Client: The target is a DUF4160 domain-containing protein from Pseudomonadota.

Target sequence: MPTIVKLGNIAIRMFANDHNPPHFHIVSGKQQMSVLLSDFSPLVGSMNRKSLAIALEWAAQNKGRLNDEWQRLNP

Starting nanobody, numbered sequentially along the chain: QVQLVESGGGLVQAGGSLRLSCAASGSISIVVGMGWYRQAPGKERELVAAIDFAGDTKYADSVKGRFTISRDNAKNTVYLQMNSLKPEDTAVYYCNFRGYDTDSDRAVFYDYWGKGTPVTVSS

A model of the two together, with the target as the first chain:
């Protein structure tokens, strides 16, 4: 599973050959959460508020990069 | 507890304009989306316009070019500028906020809805 970026203790990752709809994973310590790329709503897991805010703020600023990476990993 | 308060509705002649506002009365930890929906009598509620966390907008085909959604994140407020109004736009308009909130260490996703503001467009 490629790591897209590390934001201190937070990693944003994306799987190859994954199921639609497009999504990414936020990892912080023992917590892991996946969210939809389209609207940042949750799919699976849970995350503390602070880590989630950091990850989602980065994702909003890098939405194009995340969309491109999804297409590359999940053609 | 978060409450959404809509304002700006009312009666207007066809071809006129209205500006709807919707403000959140409490704190939402992370707002990932805001939107406007409408429901005419006997019809299902439908999306009118939405704006996501990145600022990207989406509109119903029936309102494109006439309605503009905007937001003020500092005030937790979403707006709908409605121009060139038609009788078919007559409905109750509801604002919607989507986001994460928490009473604990764990963030939980919520949809928040306003009570609605009626808009009547007369011919």
């Amino acid at each position: 599973m490629p790591t897209i970026v590390k934001l201190g203790n937070i990693a944003i990752r994306m799987f190859a050959n994954d199921h639609n709809p497009p999504h990414f994973h936020i990892v912080s310590g023992k917590q892991q959460m996946s969210v939809l790329l389209s609207d940042f709503s949750p799919l699976v897991g849970s995350m503390n508020r602070k880590s989630l805010a950091i990850a989602l703020e980065w994702a909003a600023q890098n939405k194009g990069r995340l969309n491109d990476e999804w297409q590359r990993l999940n053609p | 507890q978060v409450q959404l308060v809509e304002s700006g509705g009312g009666l207007v002649q066809a071809g006129g304009s209205l500006r709807l506002s919707c403000a959140a009365s409490g704190s939402i930890s992370i707002v990932v989306g805001m939107g406007w929906y409408r429901q005419a009598p006997g019809k299902e509620r439908e999306l009118v316009a939405a704006i996501d966390f990145a600022g990207d907008t989406k509109y119903a085909d029936s309102v494109k070019g006439r309605f503009t959604i905007s937001r003020d994140n500092a005030k937790n407020t979403v707006y709908l500028q409605m121009n060139s109004l038609k009788p078919e736009d007559t409905a109750v308009y509801y604002c919607n906020f989507r986001g994460y909130d928490t009473d604990s260490d764990r963030a939980v996703f919520y949809d928040y809805w306003g009570k609605g503001t009626p808009v009547t467009v007369s011919s």

Consultant: All structures and binding outcomes here are computer predictions, not measurements.

Client: What does Y100S+F109W do in the nanobody's CDR3?

Consultant: It is predicted to impair binding severely, leaving no reliable complex. Y100 originally rests against the target's M33, P42, L52 and L56 and hydrogen-bonds to its F40 backbone, while F109 covers target S41 and P42. Serine probably cannot fill that hydrophobic patch, though the larger tryptophan may contribute.

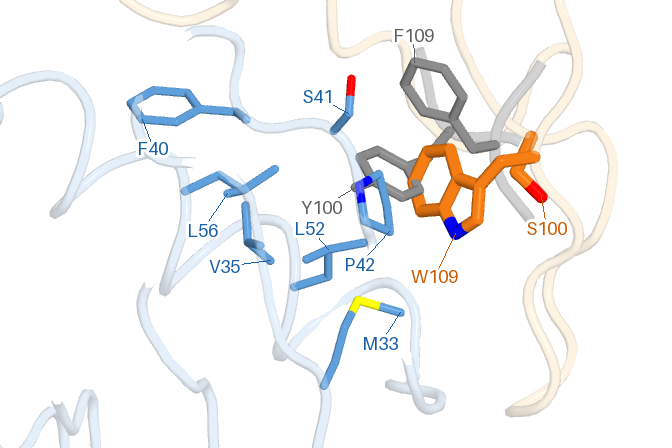
Y100S+F109W near target M33, F40, P42, L52 and L56, with old side chains gray, new ones orange and target residues blue. Here and below, any dashes link polar atoms that lie close in one sampled model; some don't hold up in repeat predictions, and the text doesn't count them.

Client: And I30T+F53T, in CDR1 and CDR2?

Consultant: This mutant is far inferior by the score, and its placement is uncertain. I30 normally touches target L52 and A53, and F53 spans target F40, L56, E57 and A60. Two smaller, more polar threonines may cover this surface poorly, but their effects cannot be separated.

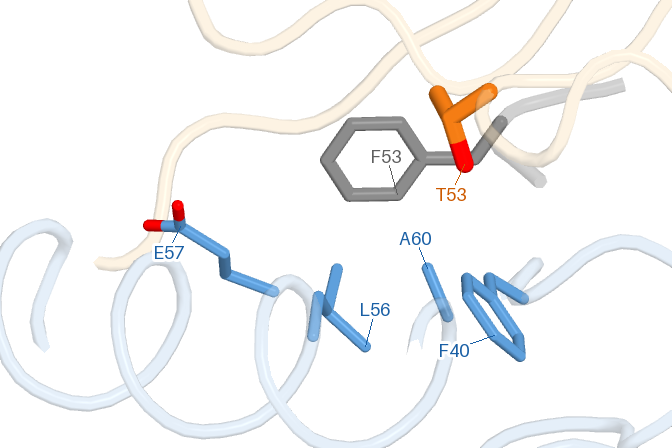
F53T, laid onto the earlier pose, near target F40, L56, E57 and A60.

Client: How does D52R+D56E+F109S fare?

Consultant: Predicted binding is greatly impaired, with no dependable pose. Both CDR2 aspartates start out in salt bridges with target K63. Arginine could repel that lysine, glutamate keeps the charge but lengthens the reach, and serine removes the ring over target P42. Any of these could matter.

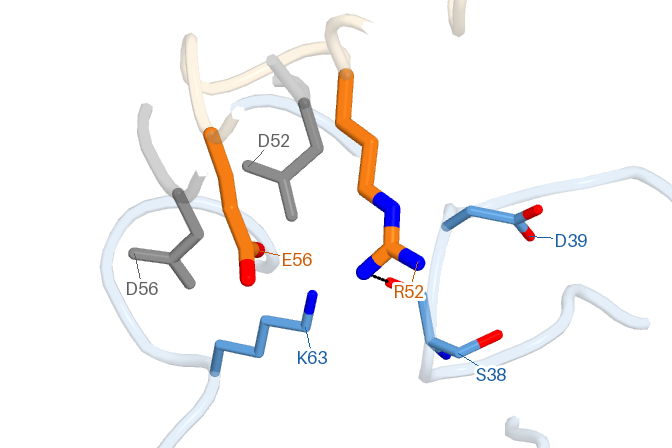
D52R+D56E near target S38, D39 and K63.

Client: What about Y100F+D105Q?

Consultant: It is much inferior by the score, and no convincing complex forms. Phenylalanine lacks the hydroxyl suited to bonding with the target's F40 backbone. Since the nanobody's D105 only skims target M47, N48 and R49, I suspect the hydroxyl, although the lost charge could count too.

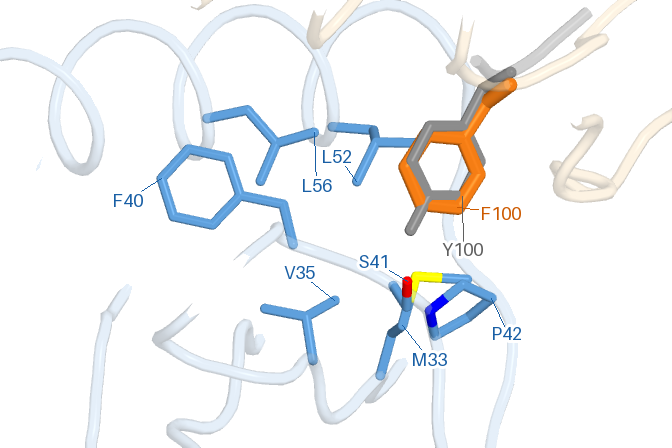
Y100F near target M33, F40, P42, L52 and L56.

Client: Suppose we make S29R+F109S?

Consultant: Expect a large impairment in binding, without a trustworthy pose. The nanobody's S29 lies against target R49, so arginine would bring like charges together. Serine at 109 also gives up the aromatic cover for target S41 and P42.

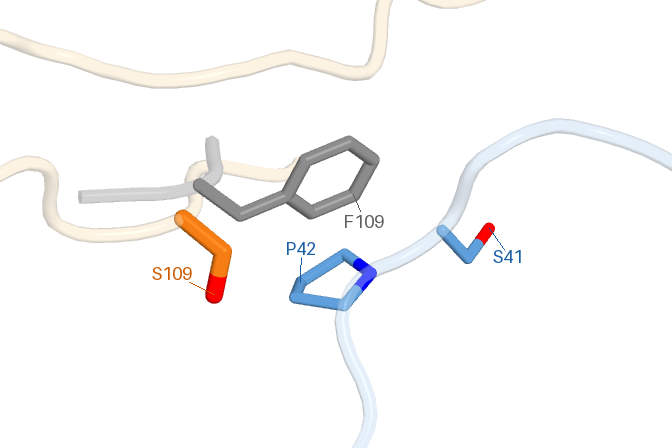
F109S near target S41 and P42.

Client: What happens with Y100F+F109W?

Consultant: The pair is inferior by the score. Both new rings keep their predecessors' hydrophobic contacts, but the hydrogen bond to the target's F40 backbone disappears. So do the nanobody's S29 contact with target R49 and its R98 salt bridge with target D39. Both Y100F mutants fall behind, suggesting that the hydroxyl matters, though neither isolates it.

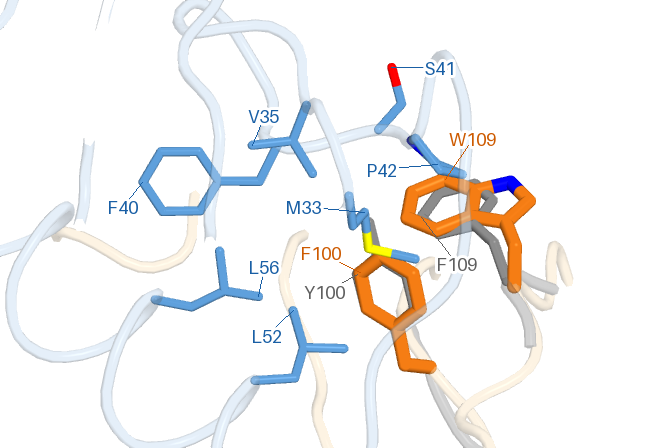
Y100F+F109W near target M33, F40, S41, P42, L52 and L56.

Client: Where does F53Y+R98V+T102D land?

Consultant: It is far inferior by the score, with no credible docking. Valine cannot replace R98's salt bridge to target D39, and tyrosine adds a hydroxyl near target F40, L56 and A60. Aspartate at 102 would seem to suit neighbouring target R49, so the other two mutations are likelier causes.

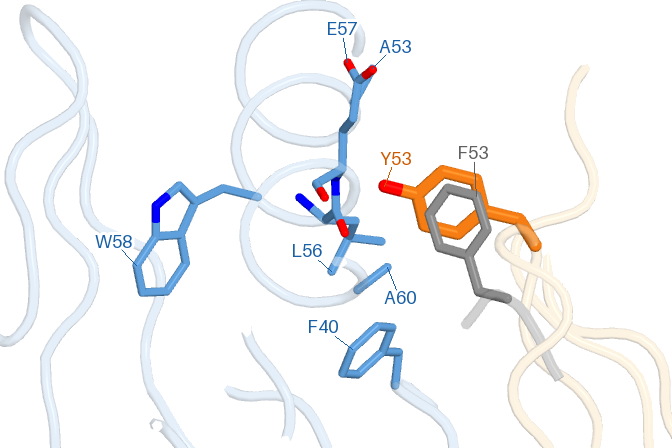
F53Y near target F40, L56, E57 and A60.

Client: And S29Q+F53L+F109Y, across all three loops?

Consultant: These are predicted to improve binding, and all three carry forward into the best design so far. Q29 still meets target R49, and Y109 still covers target S41 and P42. L53 keeps target F40, L56 and A60 but leaves E57, so this spot apparently needs no ring. Such similar contacts do not explain the gain.

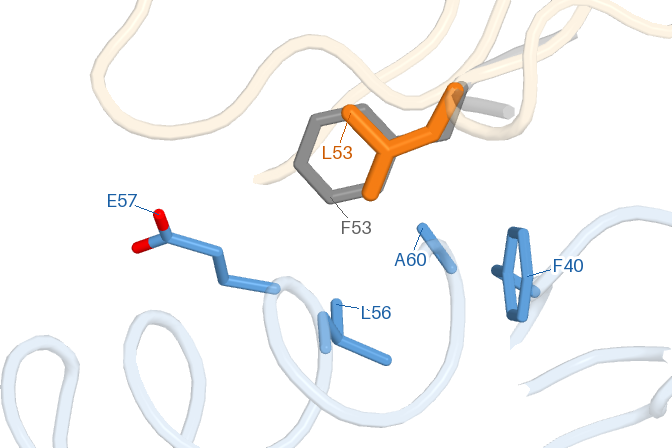
F53L near target F40, L56, E57 and A60.

Client: From there, what does R98Y+R106S do?

Consultant: It is predicted to impair binding sharply, and the pose becomes unreliable. R98 has been making a salt bridge and a backbone hydrogen bond with target D39, while R106 touches and hydrogen-bonds to target S46. Losing both long, charged donors may loosen CDR3's hold.

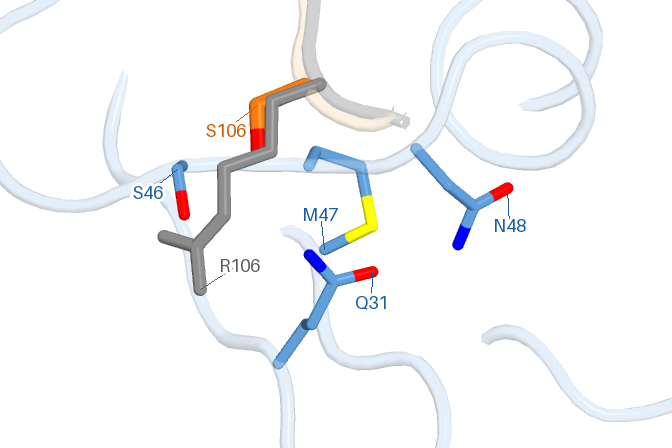
R106S near target S46, M47 and N48.

Client: How about T102D+D111R?

Consultant: This mutant is superior by the score, and both mutations are kept. D102 retains threonine's contact with target R49 and adds a salt bridge, a plausible source of the gain. Position 111 has no stable target contact before or after, though an indirect effect is possible. The nanobody's R98 loses its salt bridge to target D39, which therefore seems dispensable here.

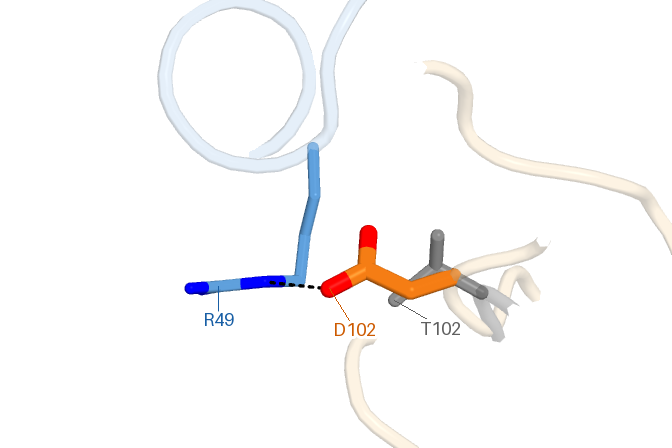
T102D beside target R49.

Client: What comes of V32K+L53Y+Y109L?

Consultant: Modelled binding is badly impaired, with no settled pose. V32 and L53 both lean on target F40, and the mutations put a charge and a bulkier, polar ring beside that hydrophobic residue. Leucine also removes the flat face over target P42. The blame cannot be divided.

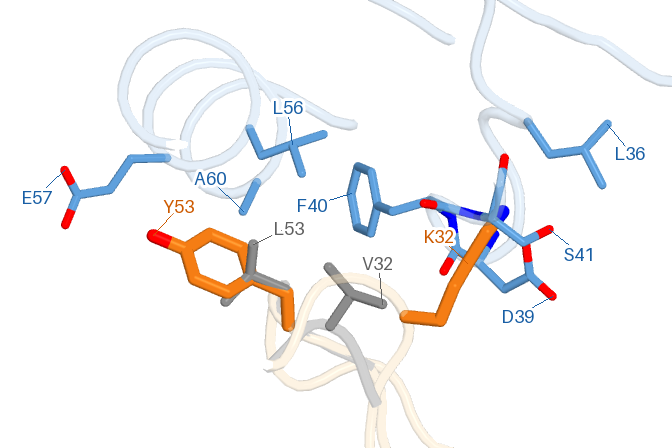
V32K+L53Y, laid onto the earlier pose, near target D39, F40, L56 and A60.

Client: And A54F+A107W?

Consultant: By the score it is far inferior, and the partners find no firm arrangement. A54 sits against target F40, A60 and K63. A107 touches target R49 and shares a backbone hydrogen bond with target M47. Large rings may crowd either site.

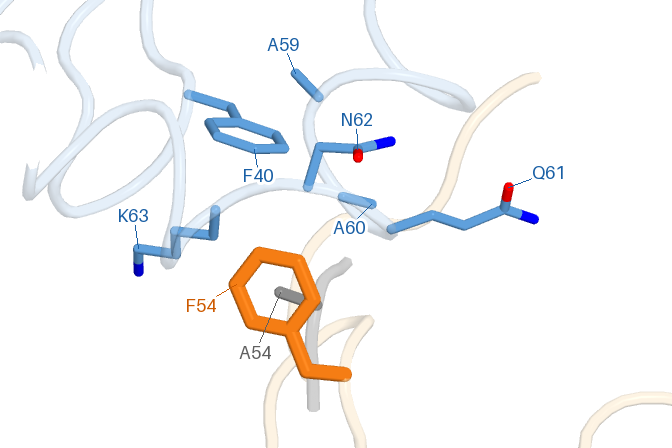
A54F near target F40, A60 and K63.

Client: What about L53S+A54S?

Consultant: Predicted binding is essentially unchanged, and the mutations are not kept. S53 leaves target L56 and only brushes F40 and A60. S54 holds target A60 and K63 but loses F40, and the nanobody's D56 fits less closely against K63. The contacts do not explain this tolerance, but it cautions against blaming the earlier threonine mutant on position 53 alone.

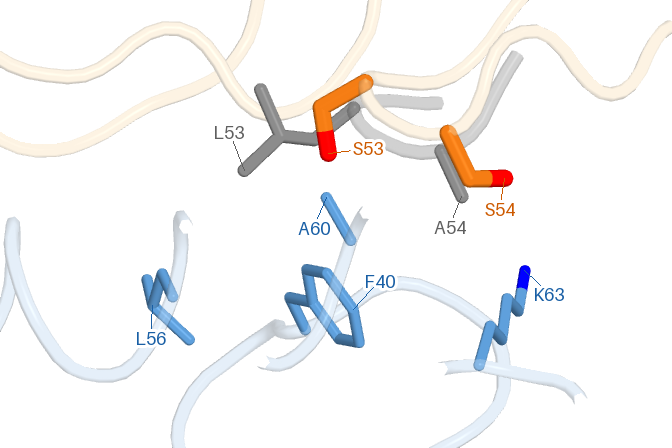
L53S+A54S near target F40, L56, A60 and K63.

Client: How does D105K+Y109E compare?

Consultant: It is predicted to impair binding greatly. K105, like the aspartate, only grazes target Q31 and N48. E109 keeps target P42 but loses S41, and a new hydrogen bond from the nanobody's R98 to S41 does not compensate. A carboxylate probably suits proline less well than a ring does, though the charge reversal at 105 may also hurt.

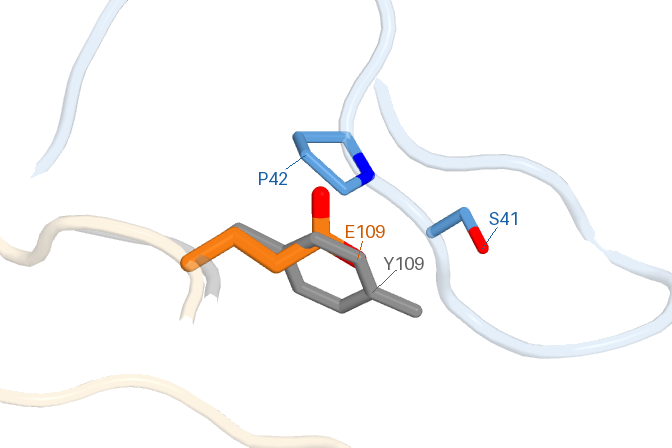
Y109E near target S41 and P42.

Client: And R106G+Y109F?

Consultant: That one is inferior by the score. F109 still covers target S41 and P42, while G106 gives up target S46 and hardly reaches M47. The nanobody's R98 regains its salt bridge to target D39 but fits less snugly there, and its A54 and D56 lose close contact with target F40 and K63, respectively. Glycine's flexibility or the missing hydroxyl could be responsible.

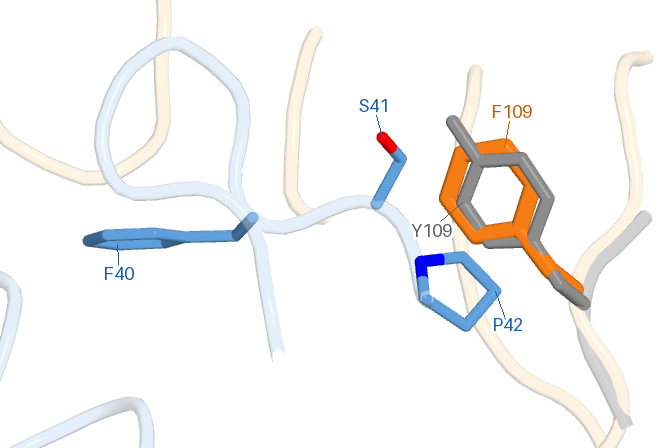
Y109F near target F40, S41 and P42.

Client: What does A54N+D56S+R98T give?

Consultant: A severe impairment of binding is predicted, with the pose in doubt. Serine removes D56's salt bridge to target K63, and threonine is probably too short for R98's hydrogen bond to the target's D39 backbone. Asparagine may also crowd the space beside target A60.

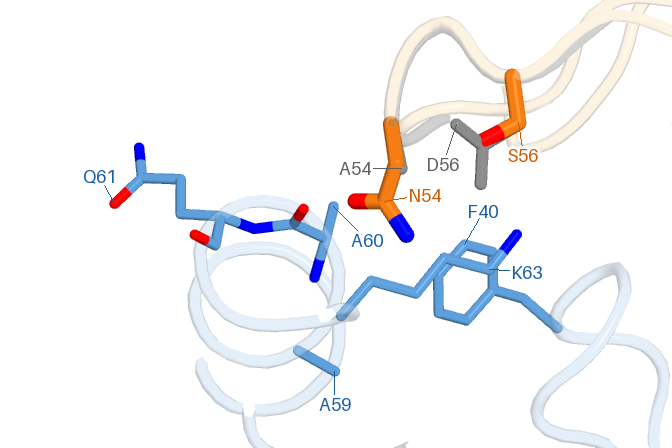
A54N+D56S, laid onto the earlier pose, near target F40, A60 and K63.

Client: How does Q29G+A107V fare?

Consultant: It is superior by the score, and both mutations stay. G29 loses glutamine's hydrogen bond and nearly all contact with target R49. V107 still touches R49, without the backbone bond to target M47. The nanobody's D101 now forms a salt bridge with R49, while D102 keeps its own despite looser contact. The mutations may let that arginine settle between the two acids.

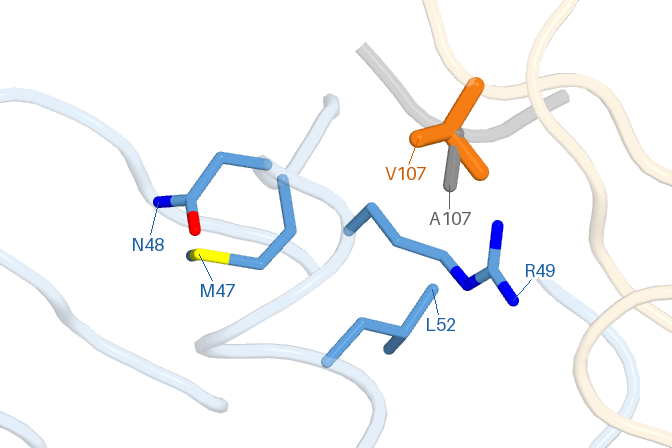
A107V near target M47, N48, R49 and L52.

Client: Which design is best overall, and what does this target want?

Consultant: The best carries S29G+F53L+T102D+A107V+F109Y+D111R. It is far superior to the start by the score, with a confidently modelled interface.

Final sequence: QVQLVESGGGLVQAGGSLRLSCAASGSIGIVVGMGWYRQAPGKERELVAAIDLAGDTKYADSVKGRFTISRDNAKNTVYLQMNSLKPEDTAVYYCNFRGYDDDSDRVVYYRYWGKGTPVTVSS

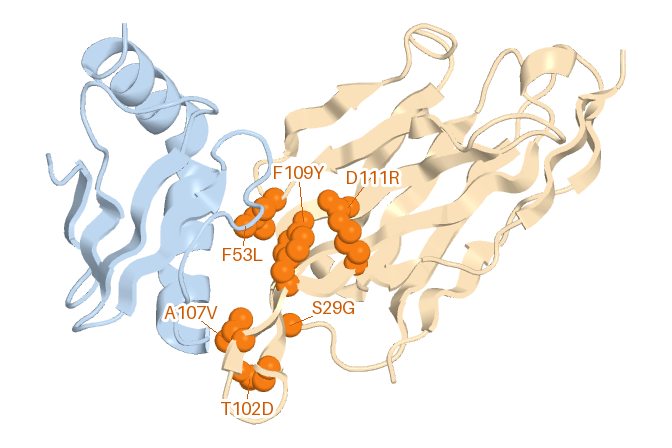
The whole final complex, with the target pale blue, the nanobody pale orange and side chains that differ from the start as orange spheres.

Consultant: The predictions favor a hydrophobic centre flanked by charge pairs. On the nanobody, that means tyrosine at 100, covering target M33, P42, L52 and L56 while bonding to the F40 backbone, and a ring at 109, preferably tyrosine, over target S41 and P42. Aliphatic I30 meets target L52 and A53, while V32, L53 and a small residue at 54 surround target F40, although serines at 53 and 54 are tolerated together.

Around that centre, they favor nanobody aspartates at 52 and 56 for target K63, aspartates at 101 and 102 with V107 for target R49, and arginine at 98 for target D39. They disfavor added positive charge near the target's K63, R49 or F40, large rings at nanobody positions 54 and 107, and losing the hydroxyl at 100, the ring at 109 or the arginines at 98 and 106. Since every mutant combines mutations, each preference remains an inference.